The target is a Crp/Fnr family transcriptional regulator from Bauldia.

Target sequence: MNGVIEDGIAAAMGRAGVPVRTYHQGAVVFVKDDEADCAYVVKTGRVEIREKGRVLESIGPGEIFGEVGMIDRGRRSASAVAIEPTEVHMIDREAFDRLVRGDAEFSLAIMRDLARRLRSMNAHQSPPTGLPLAPGLGGRRSAG

Starting binder sequence: SEEEEFIEELAEEVEEAEEELEERRRRARRGGGENEEEVEEFNQYLLQILFAVVRFLYVLRISR

Modelled complex:
Amino acid sequence: MNGVIEDGIAAAMGRAGVPVRTYHQGAVVFVKDDEADCAYVVKTGRVEIREKGRVLESIGPGEIFGEVGMIDRGRRSASAVAIEPTEVHMIDREAFDRLVRGDAEFSLAIMRDLARRLRSMNAHQSPPTGLPLAPGLGGRRSAG
Amino acid sequence: SEEEEFIEELAEEVEEAEEELEERRRRARRGGGENEEEVEEFNQYLLQILFAVVRFLYVLRISR
């Protein structure tokens, strides 16, 4: 339940008037080495960041992707694929600059999202399997 | 490691920034105004942090 941060970003997207785009499952949002002049925020659905078939990141609702090219004006460093029906807010450079300069809540939400992703990429070897937490409530949630 | 230290430092700065924003909201509810210079400085500070985070993420992604 990420409501406060996601709501803040969603409200900022609406005020800035950024368009919503829809992708079907399997659709490619961008390909590695494409020029990058926009970023995206997932509204619903899920996007994977991939390189040579490997999944580098999984991006869910309220999370930004494609933002690196907004900063360094470089090419896409990986490909982005919708792995389910997905709606995104599309943020071009003018909108991105306006949001980060004029909306402290937007900037903080982006920083929190990126910090969380950095922690996930760097410190993922937690030992959770030793916890006998009683999950019988919802049953086994995952198939794995 | 230096990566863990950077991530901890970022998390602390985000928490401090959130507390500052909450204080600004409280002042605004009491009718207190915000100084334009303070708002601009705060936004510039946040932008610098954002640039640093994005560059660090890029470097980490390349080095992996």

However plausible, the structures and binding effects described here are computed predictions, not measurements.

## Mutant 1

What does L57Y, in the binder's second helix, do to predicted affinity?

Result: Predicted affinity is much higher, and this mutant becomes the parent sequence for further mutations. Tyrosine keeps leucine's packing against target L118 and M121, adds L114 and R117, and hydrogen-bonds to R117. A larger ring with a polar tip appears to suit this partly hydrophobic, partly charged patch.

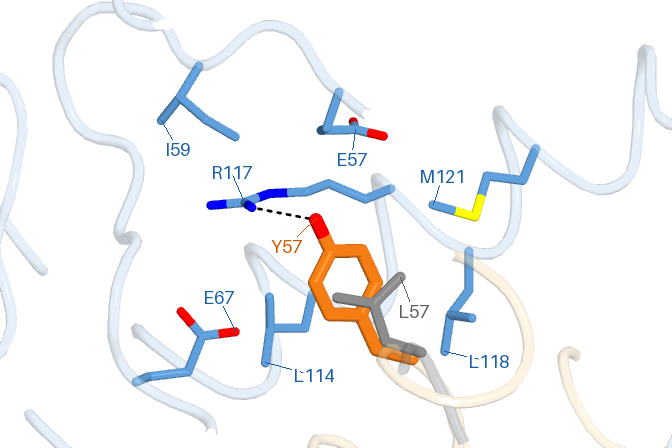
L57Y near target L114, R117, L118 and M121, with the old side chain gray, the new one orange and target residues blue. These views use one predicted model apiece and draw its polar contacts as dashes; the description keeps to bonds found in a majority of the models.

## Mutant 2

How does the binder respond to V14A in helix 1 and F56Y in helix 2?

Result: Predicted affinity is far lower. In the parent sequence, V14 rests against target M111 and R112, and F56 against target L118 and L131. The mutant cannot be placed reliably, so lost packing at 14 and a poorly accommodated hydroxyl at 56 are only possibilities.

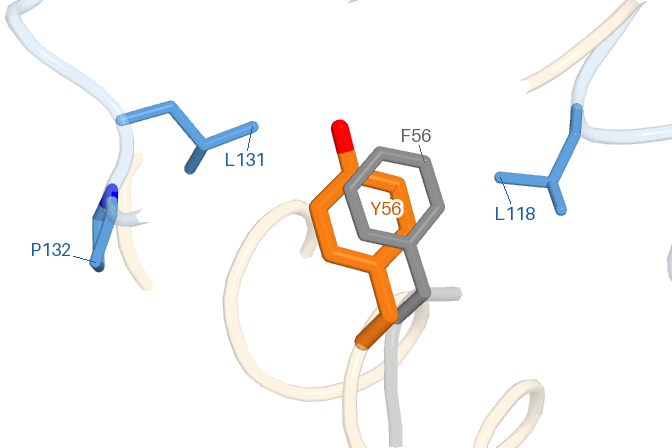
F56Y overlaid on the parent pose, near target L118, L131 and P132.

## Mutant 3

What follows from the neighboring helix 2 mutations L50M and F51L?

Result: The pair lowers predicted affinity. Methionine keeps target I71 and M111 but trades V100 and I110 for S107, while L51 only grazes target I71, where phenylalanine packed. Binder Y57 also loses its hydrogen bond. The shape of these hydrophobic side chains seems to matter.

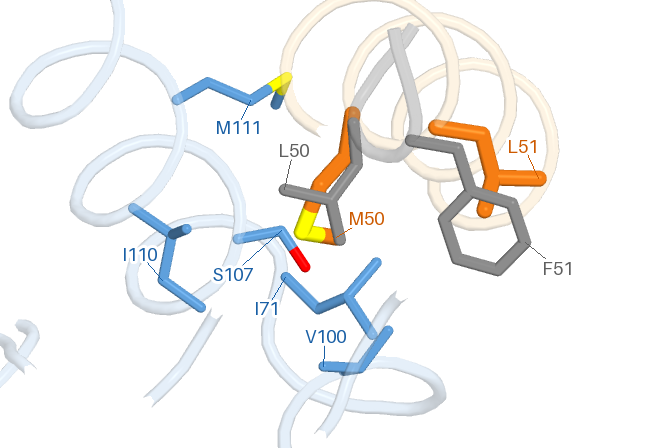
L50M and F51L beside target I71, V100, S107, I110 and M111.

## Mutant 4

How do N43H and S63T, toward opposite ends of helix 2, fare?

Result: Predicted affinity ends up much lower. Histidine moves position 43's hydrogen bond from the backbone of target R101 to that of V100, and position 63 loses only faint contacts. The binder shifts, separating L46 from target A104 and L50 from target V100, which may explain the drop.

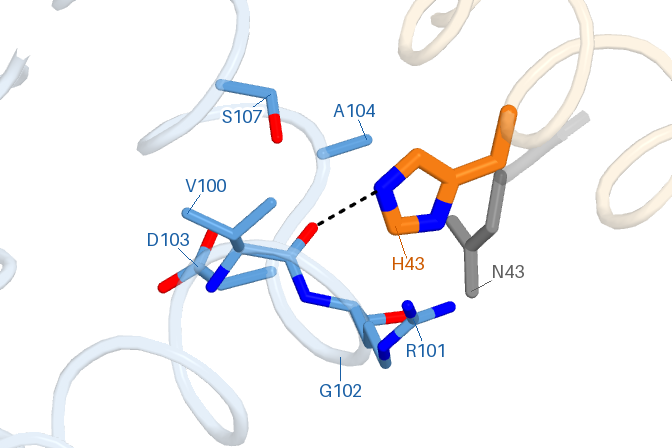
N43H among target V100, R101, G102 and A104.

## Mutant 5

What happens with F6M and L21N in helix 1?

Result: Predicted affinity is higher, and both mutations join the parent sequence. Position 6 has no stable target contact either way. Leucine at 21 lay against target A104, E105 and L108; asparagine keeps L108 and hydrogen-bonds to E105. An amide is plausibly a better neighbor for that carboxylate.

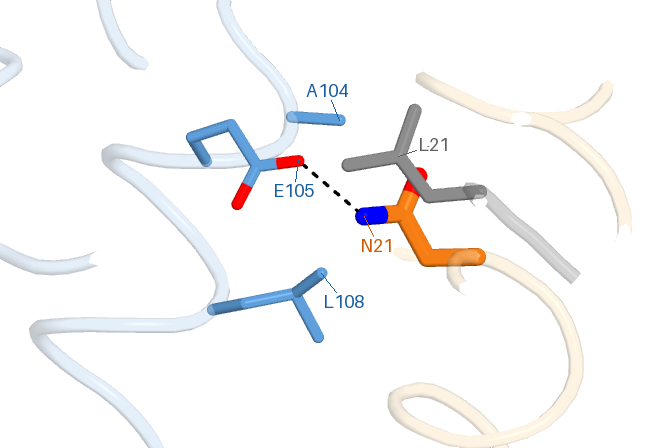
L21N beside target A104, E105 and L108.

## Mutant 6

What is the effect of V14I and F56V, one in each helix?

Result: This mutant has lower predicted affinity. Position 14 still meets target M111, and 56 still meets target L118, so their contacts explain little. Elsewhere, binder A11 and E15 lose target R119 and binder V54 loses target L114, suggesting an indirect cost.

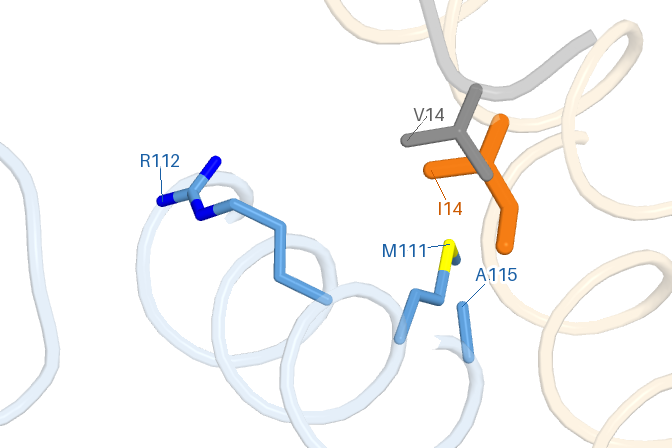
V14I near target M111, R112 and A115.

## Mutant 7

Where do E13D in helix 1 and L50S in helix 2 take predicted affinity?

Result: Predicted affinity is far lower, and no dependable binding pose emerges. Binder E13 had no lasting target contact, whereas L50 sat against target V100, I110 and M111. Putting a small polar serine into that hydrophobic patch is the likelier cause, though it is not tested alone.

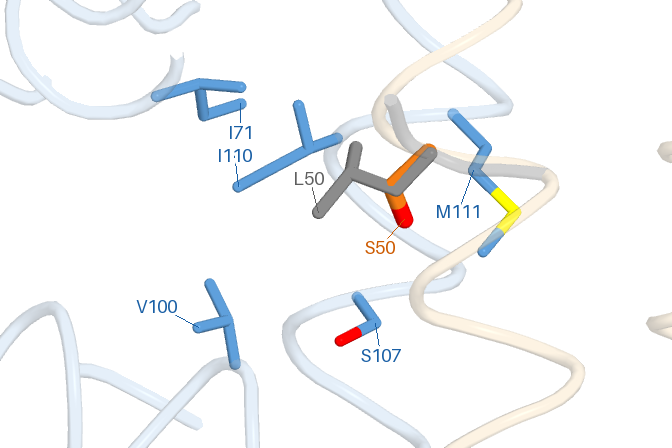
L50S overlaid on the parent pose, near target V100, I110 and M111.

## Mutant 8

What do Y45F and R61Q do in helix 2?

Result: They give much lower predicted affinity. Arginine at 61 touched target L56 and hydrogen-bonded to S77, but the shorter, neutral glutamine holds neither. Position 45 makes no persistent contact before or after, so suspicion falls on 61.

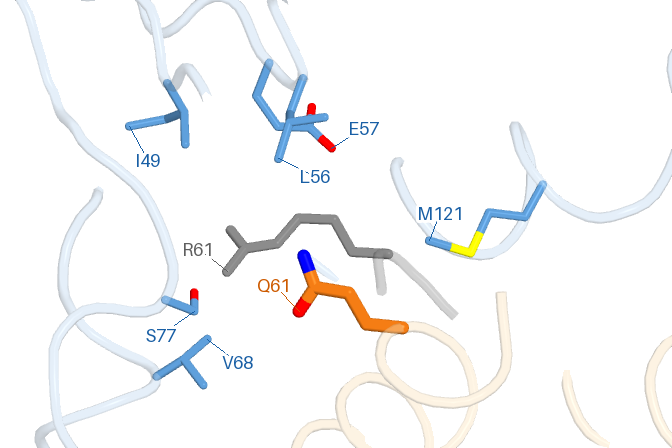
R61Q near target L56, E57, S77 and M121.

## Mutant 9

How do E3I and M6E in helix 1 work alongside N43R in helix 2?

Result: Predicted affinity is lower by a wide margin. The binder repositions: previously free positions 3 and 6 now touch target L108, and E6 forms a salt bridge with target R112. Meanwhile, position 43 gives up its hydrogen bond to the target R101 backbone, and binder L47 and L50 leave target V100. The new contacts apparently cannot compensate.

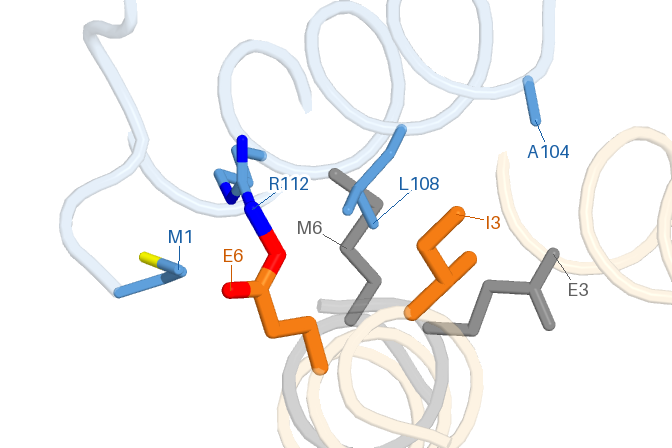
E3I and M6E near target M1, A104, L108 and R112.

## Mutant 10

What comes of E3F in helix 1 with F42L and L47D in helix 2?

Result: Much lower affinity is predicted, with no trustworthy pose. Binder E3 had no regular partner, F42 touched target A104, and L47 touched target V100. Burying aspartate's charge against valine would probably be costly, but the three effects cannot be separated.

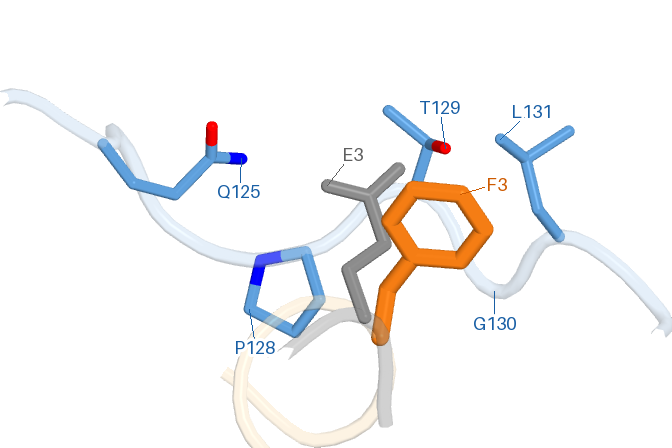
E3F overlaid on the parent pose, near target Q125, P128 and L131.

## Mutant 11

What does R61V, late in helix 2, do alone?

Result: Predicted affinity is lower. Valine leans on target M121 in place of arginine's contact with L56 and hydrogen bond to S77. The pose moves, and binder Y57 loses its bond to target R117. Arginine's reach and polar tip may help anchor this end.

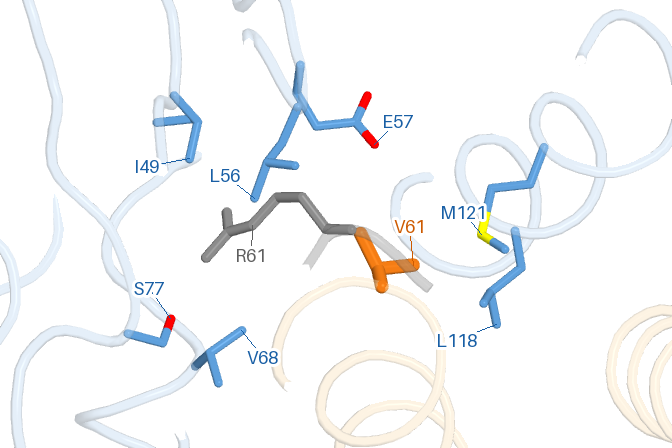
R61V near target L56, S77, L118 and M121.

## Mutant 12

Does E3V, early in helix 1, change predicted affinity?

Result: Predicted affinity is essentially unchanged, and the parent sequence keeps E3. Glutamate had no stable contact and valine merely brushes target N122, consistent with a position at the edge of the interface.

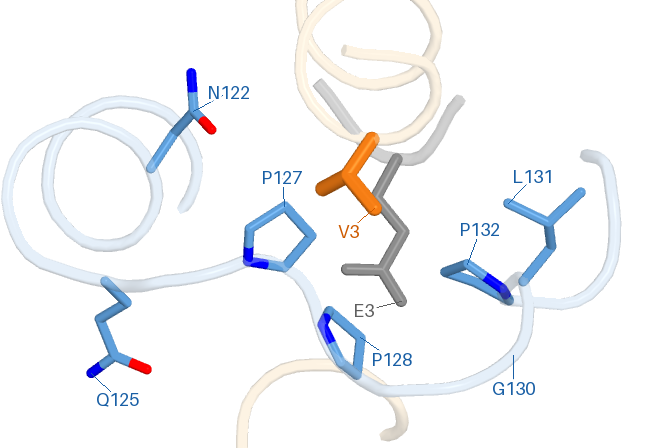
E3V near target N122, Q125 and L131.

## Mutant 13

How does the binder fare with I7W and N21H in helix 1 and Y45E in helix 2?

Result: Its predicted affinity is lower. Tryptophan keeps target L118 but exchanges R119 and N122 for A115, and binder E8 loses its salt bridge to target R119. Histidine lies against target E105 without asparagine's hydrogen bond, while position 45 stays unengaged. Either the bulk at 7 or the missing bond at 21 could contribute.

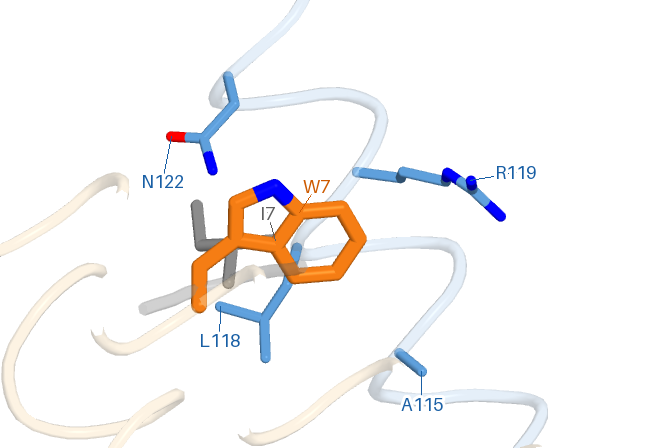
I7W beside target A115, L118, R119 and N122.

## Mutant 14

What happens when E4S in helix 1 accompanies V53L and Y58R in helix 2?

Result: Predicted affinity comes out higher, and all three enter the parent sequence. Serine hydrogen-bonds to target N122, where glutamate only packed, and leucine reaches target M111 as well as L114. Tyrosine at 58 touched target V68 and S77; arginine keeps V68, forms a salt bridge with D72 and bonds to the R75 backbone. Binder R61 also pairs with target E51. Charge matching and fuller packing may both help.

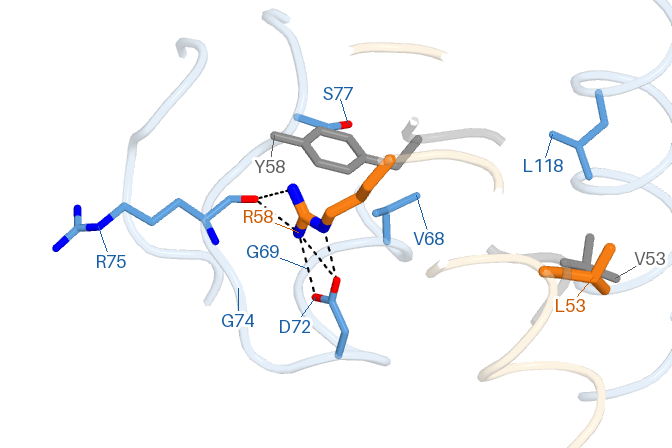
Y58R and V53L with target V68, D72, R75, S77 and L118.

## Mutant 15

What is the effect of N21Q in helix 1, L46H in helix 2 and R64S at the binder's end?

Result: Together they lower predicted affinity. Glutamine preserves the contacts with target E105 and L108. Histidine retains target A104, S107, L108 and M111 and adds a hydrogen bond to S107, while position 64 skims target Q125 instead of M121. These contacts do not account for the decline.

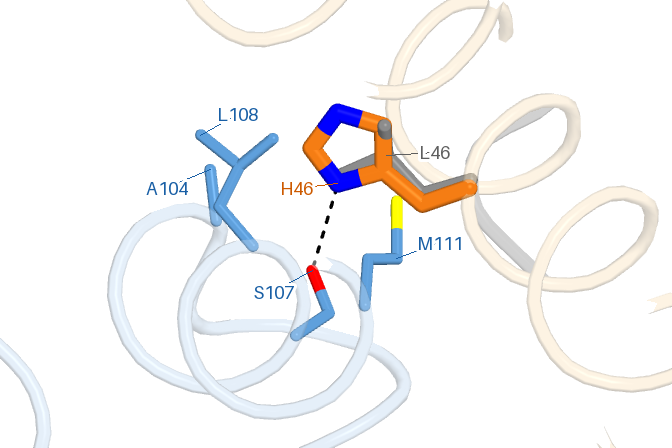
L46H among target A104, S107, L108 and M111.

## Mutant 16

How do A11Y in helix 1 and F51G and R61Y in helix 2 play out?

Result: Lower affinity is predicted. Y11 packs against target A115 and R119, which alanine hardly reached, but glycine gives up target I71. Y61 keeps target L56 and M121 while losing arginine's salt bridge to E51 and bond to the S77 backbone. These losses, perhaps with glycine's tendency to loosen helices, seem to outweigh the gain.

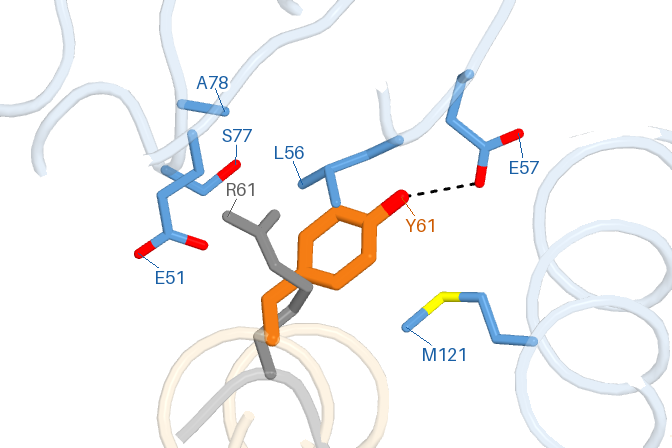
R61Y near target E51, L56, S77 and M121.

## Mutant 17

What do the adjacent mutations Y45R and L46R do in helix 2?

Result: Predicted affinity stays about level, and neither is kept. Position 45 still lacks a target partner. R46 retains leucine's packing against target A104, L108 and M111 and hydrogen-bonds to S107 and the V100 and R101 backbones. Binder N43 loses its hold on target R101, possibly cancelling the gain.

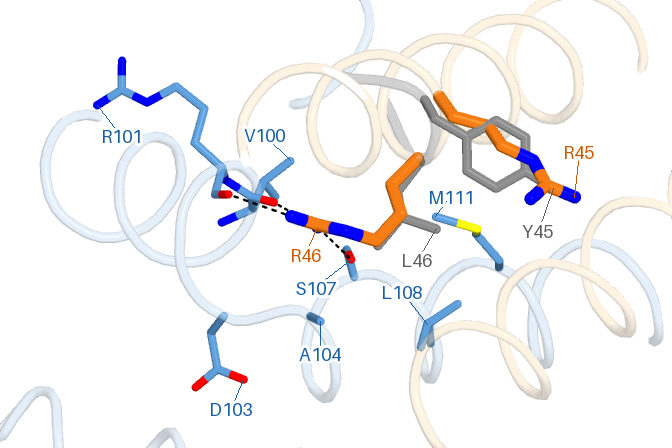
L46R and Y45R with target V100, R101, A104, S107, L108 and M111.

## Mutant 18

What happens when R61V is paired with R64Q at the binder's end?

Result: Predicted affinity is about the same, so the parent sequence stands. Valine keeps target L56 and M121 but loses the polar links to E51 and S77. Position 64, formerly just grazing target M121, now hydrogen-bonds to target R54 and touches L56. This may offset the cost of R61V seen in mutant 11, although the parent sequence also differs.

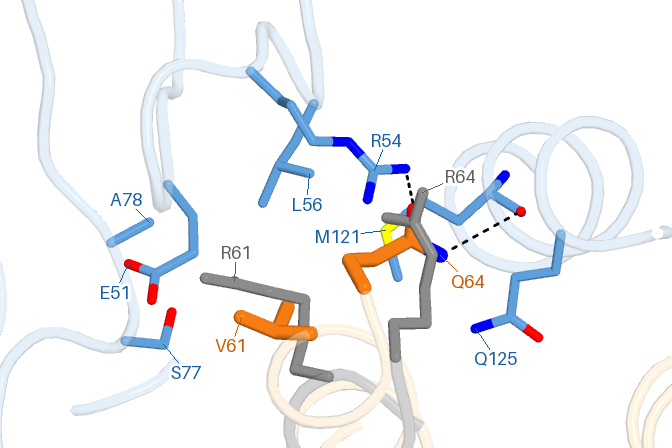
R61V and R64Q near target E51, R54, L56, S77 and M121.

## What this target wants

The best design is mutant 14, with much higher predicted affinity than the starting binder. It carries E4S, F6M, L21N, V53L, L57Y and Y58R.

Final binder sequence: SEESEMIEELAEEVEEAEEENEERRRRARRGGGENEEEVEEFNQYLLQILFALVRFYRVLRISR

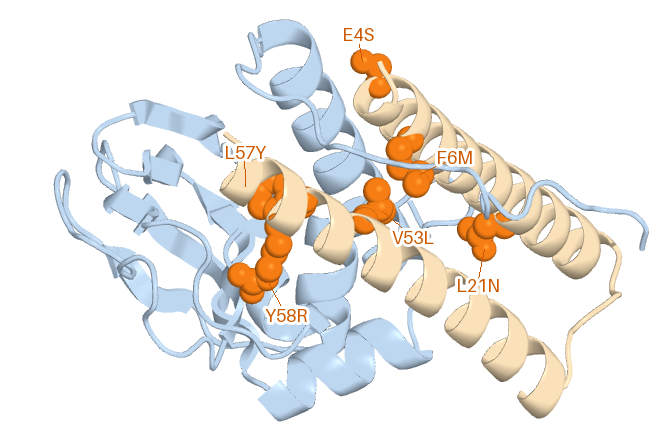
The final complex, with the target pale blue, the binder pale orange and side chains that differ from the start as orange spheres.

The predictions favor a hydrophobic face on binder helix 2, where L46, L47, L50, F51 and L53 cover target I71, V100, L108, I110, M111 and L114. Binder V14 and F56 add packing against target M111 and L118, respectively. Tyrosine at 57, beside target R117, L118 and M121, provides the only predicted gain traced to a single mutation.

Around this core, the predictions favor matched polar groups: arginines at 58 and 61 for target D72 and E51, asparagines at 21 and 43 for target E105 and the R101 backbone, and serine at 4 for target N122. There is some latitude, since valine at 3, paired arginines at 45 and 46, and V61 with Q64 are each about neutral.

The predictions argue against small polar or acidic residues at binder positions 47 and 50, smaller side chains at 51, larger ones at 7 and 43, and removing R61 without a compensating contact. Most of these cautions come from combined mutations, so the role of each position remains an inference.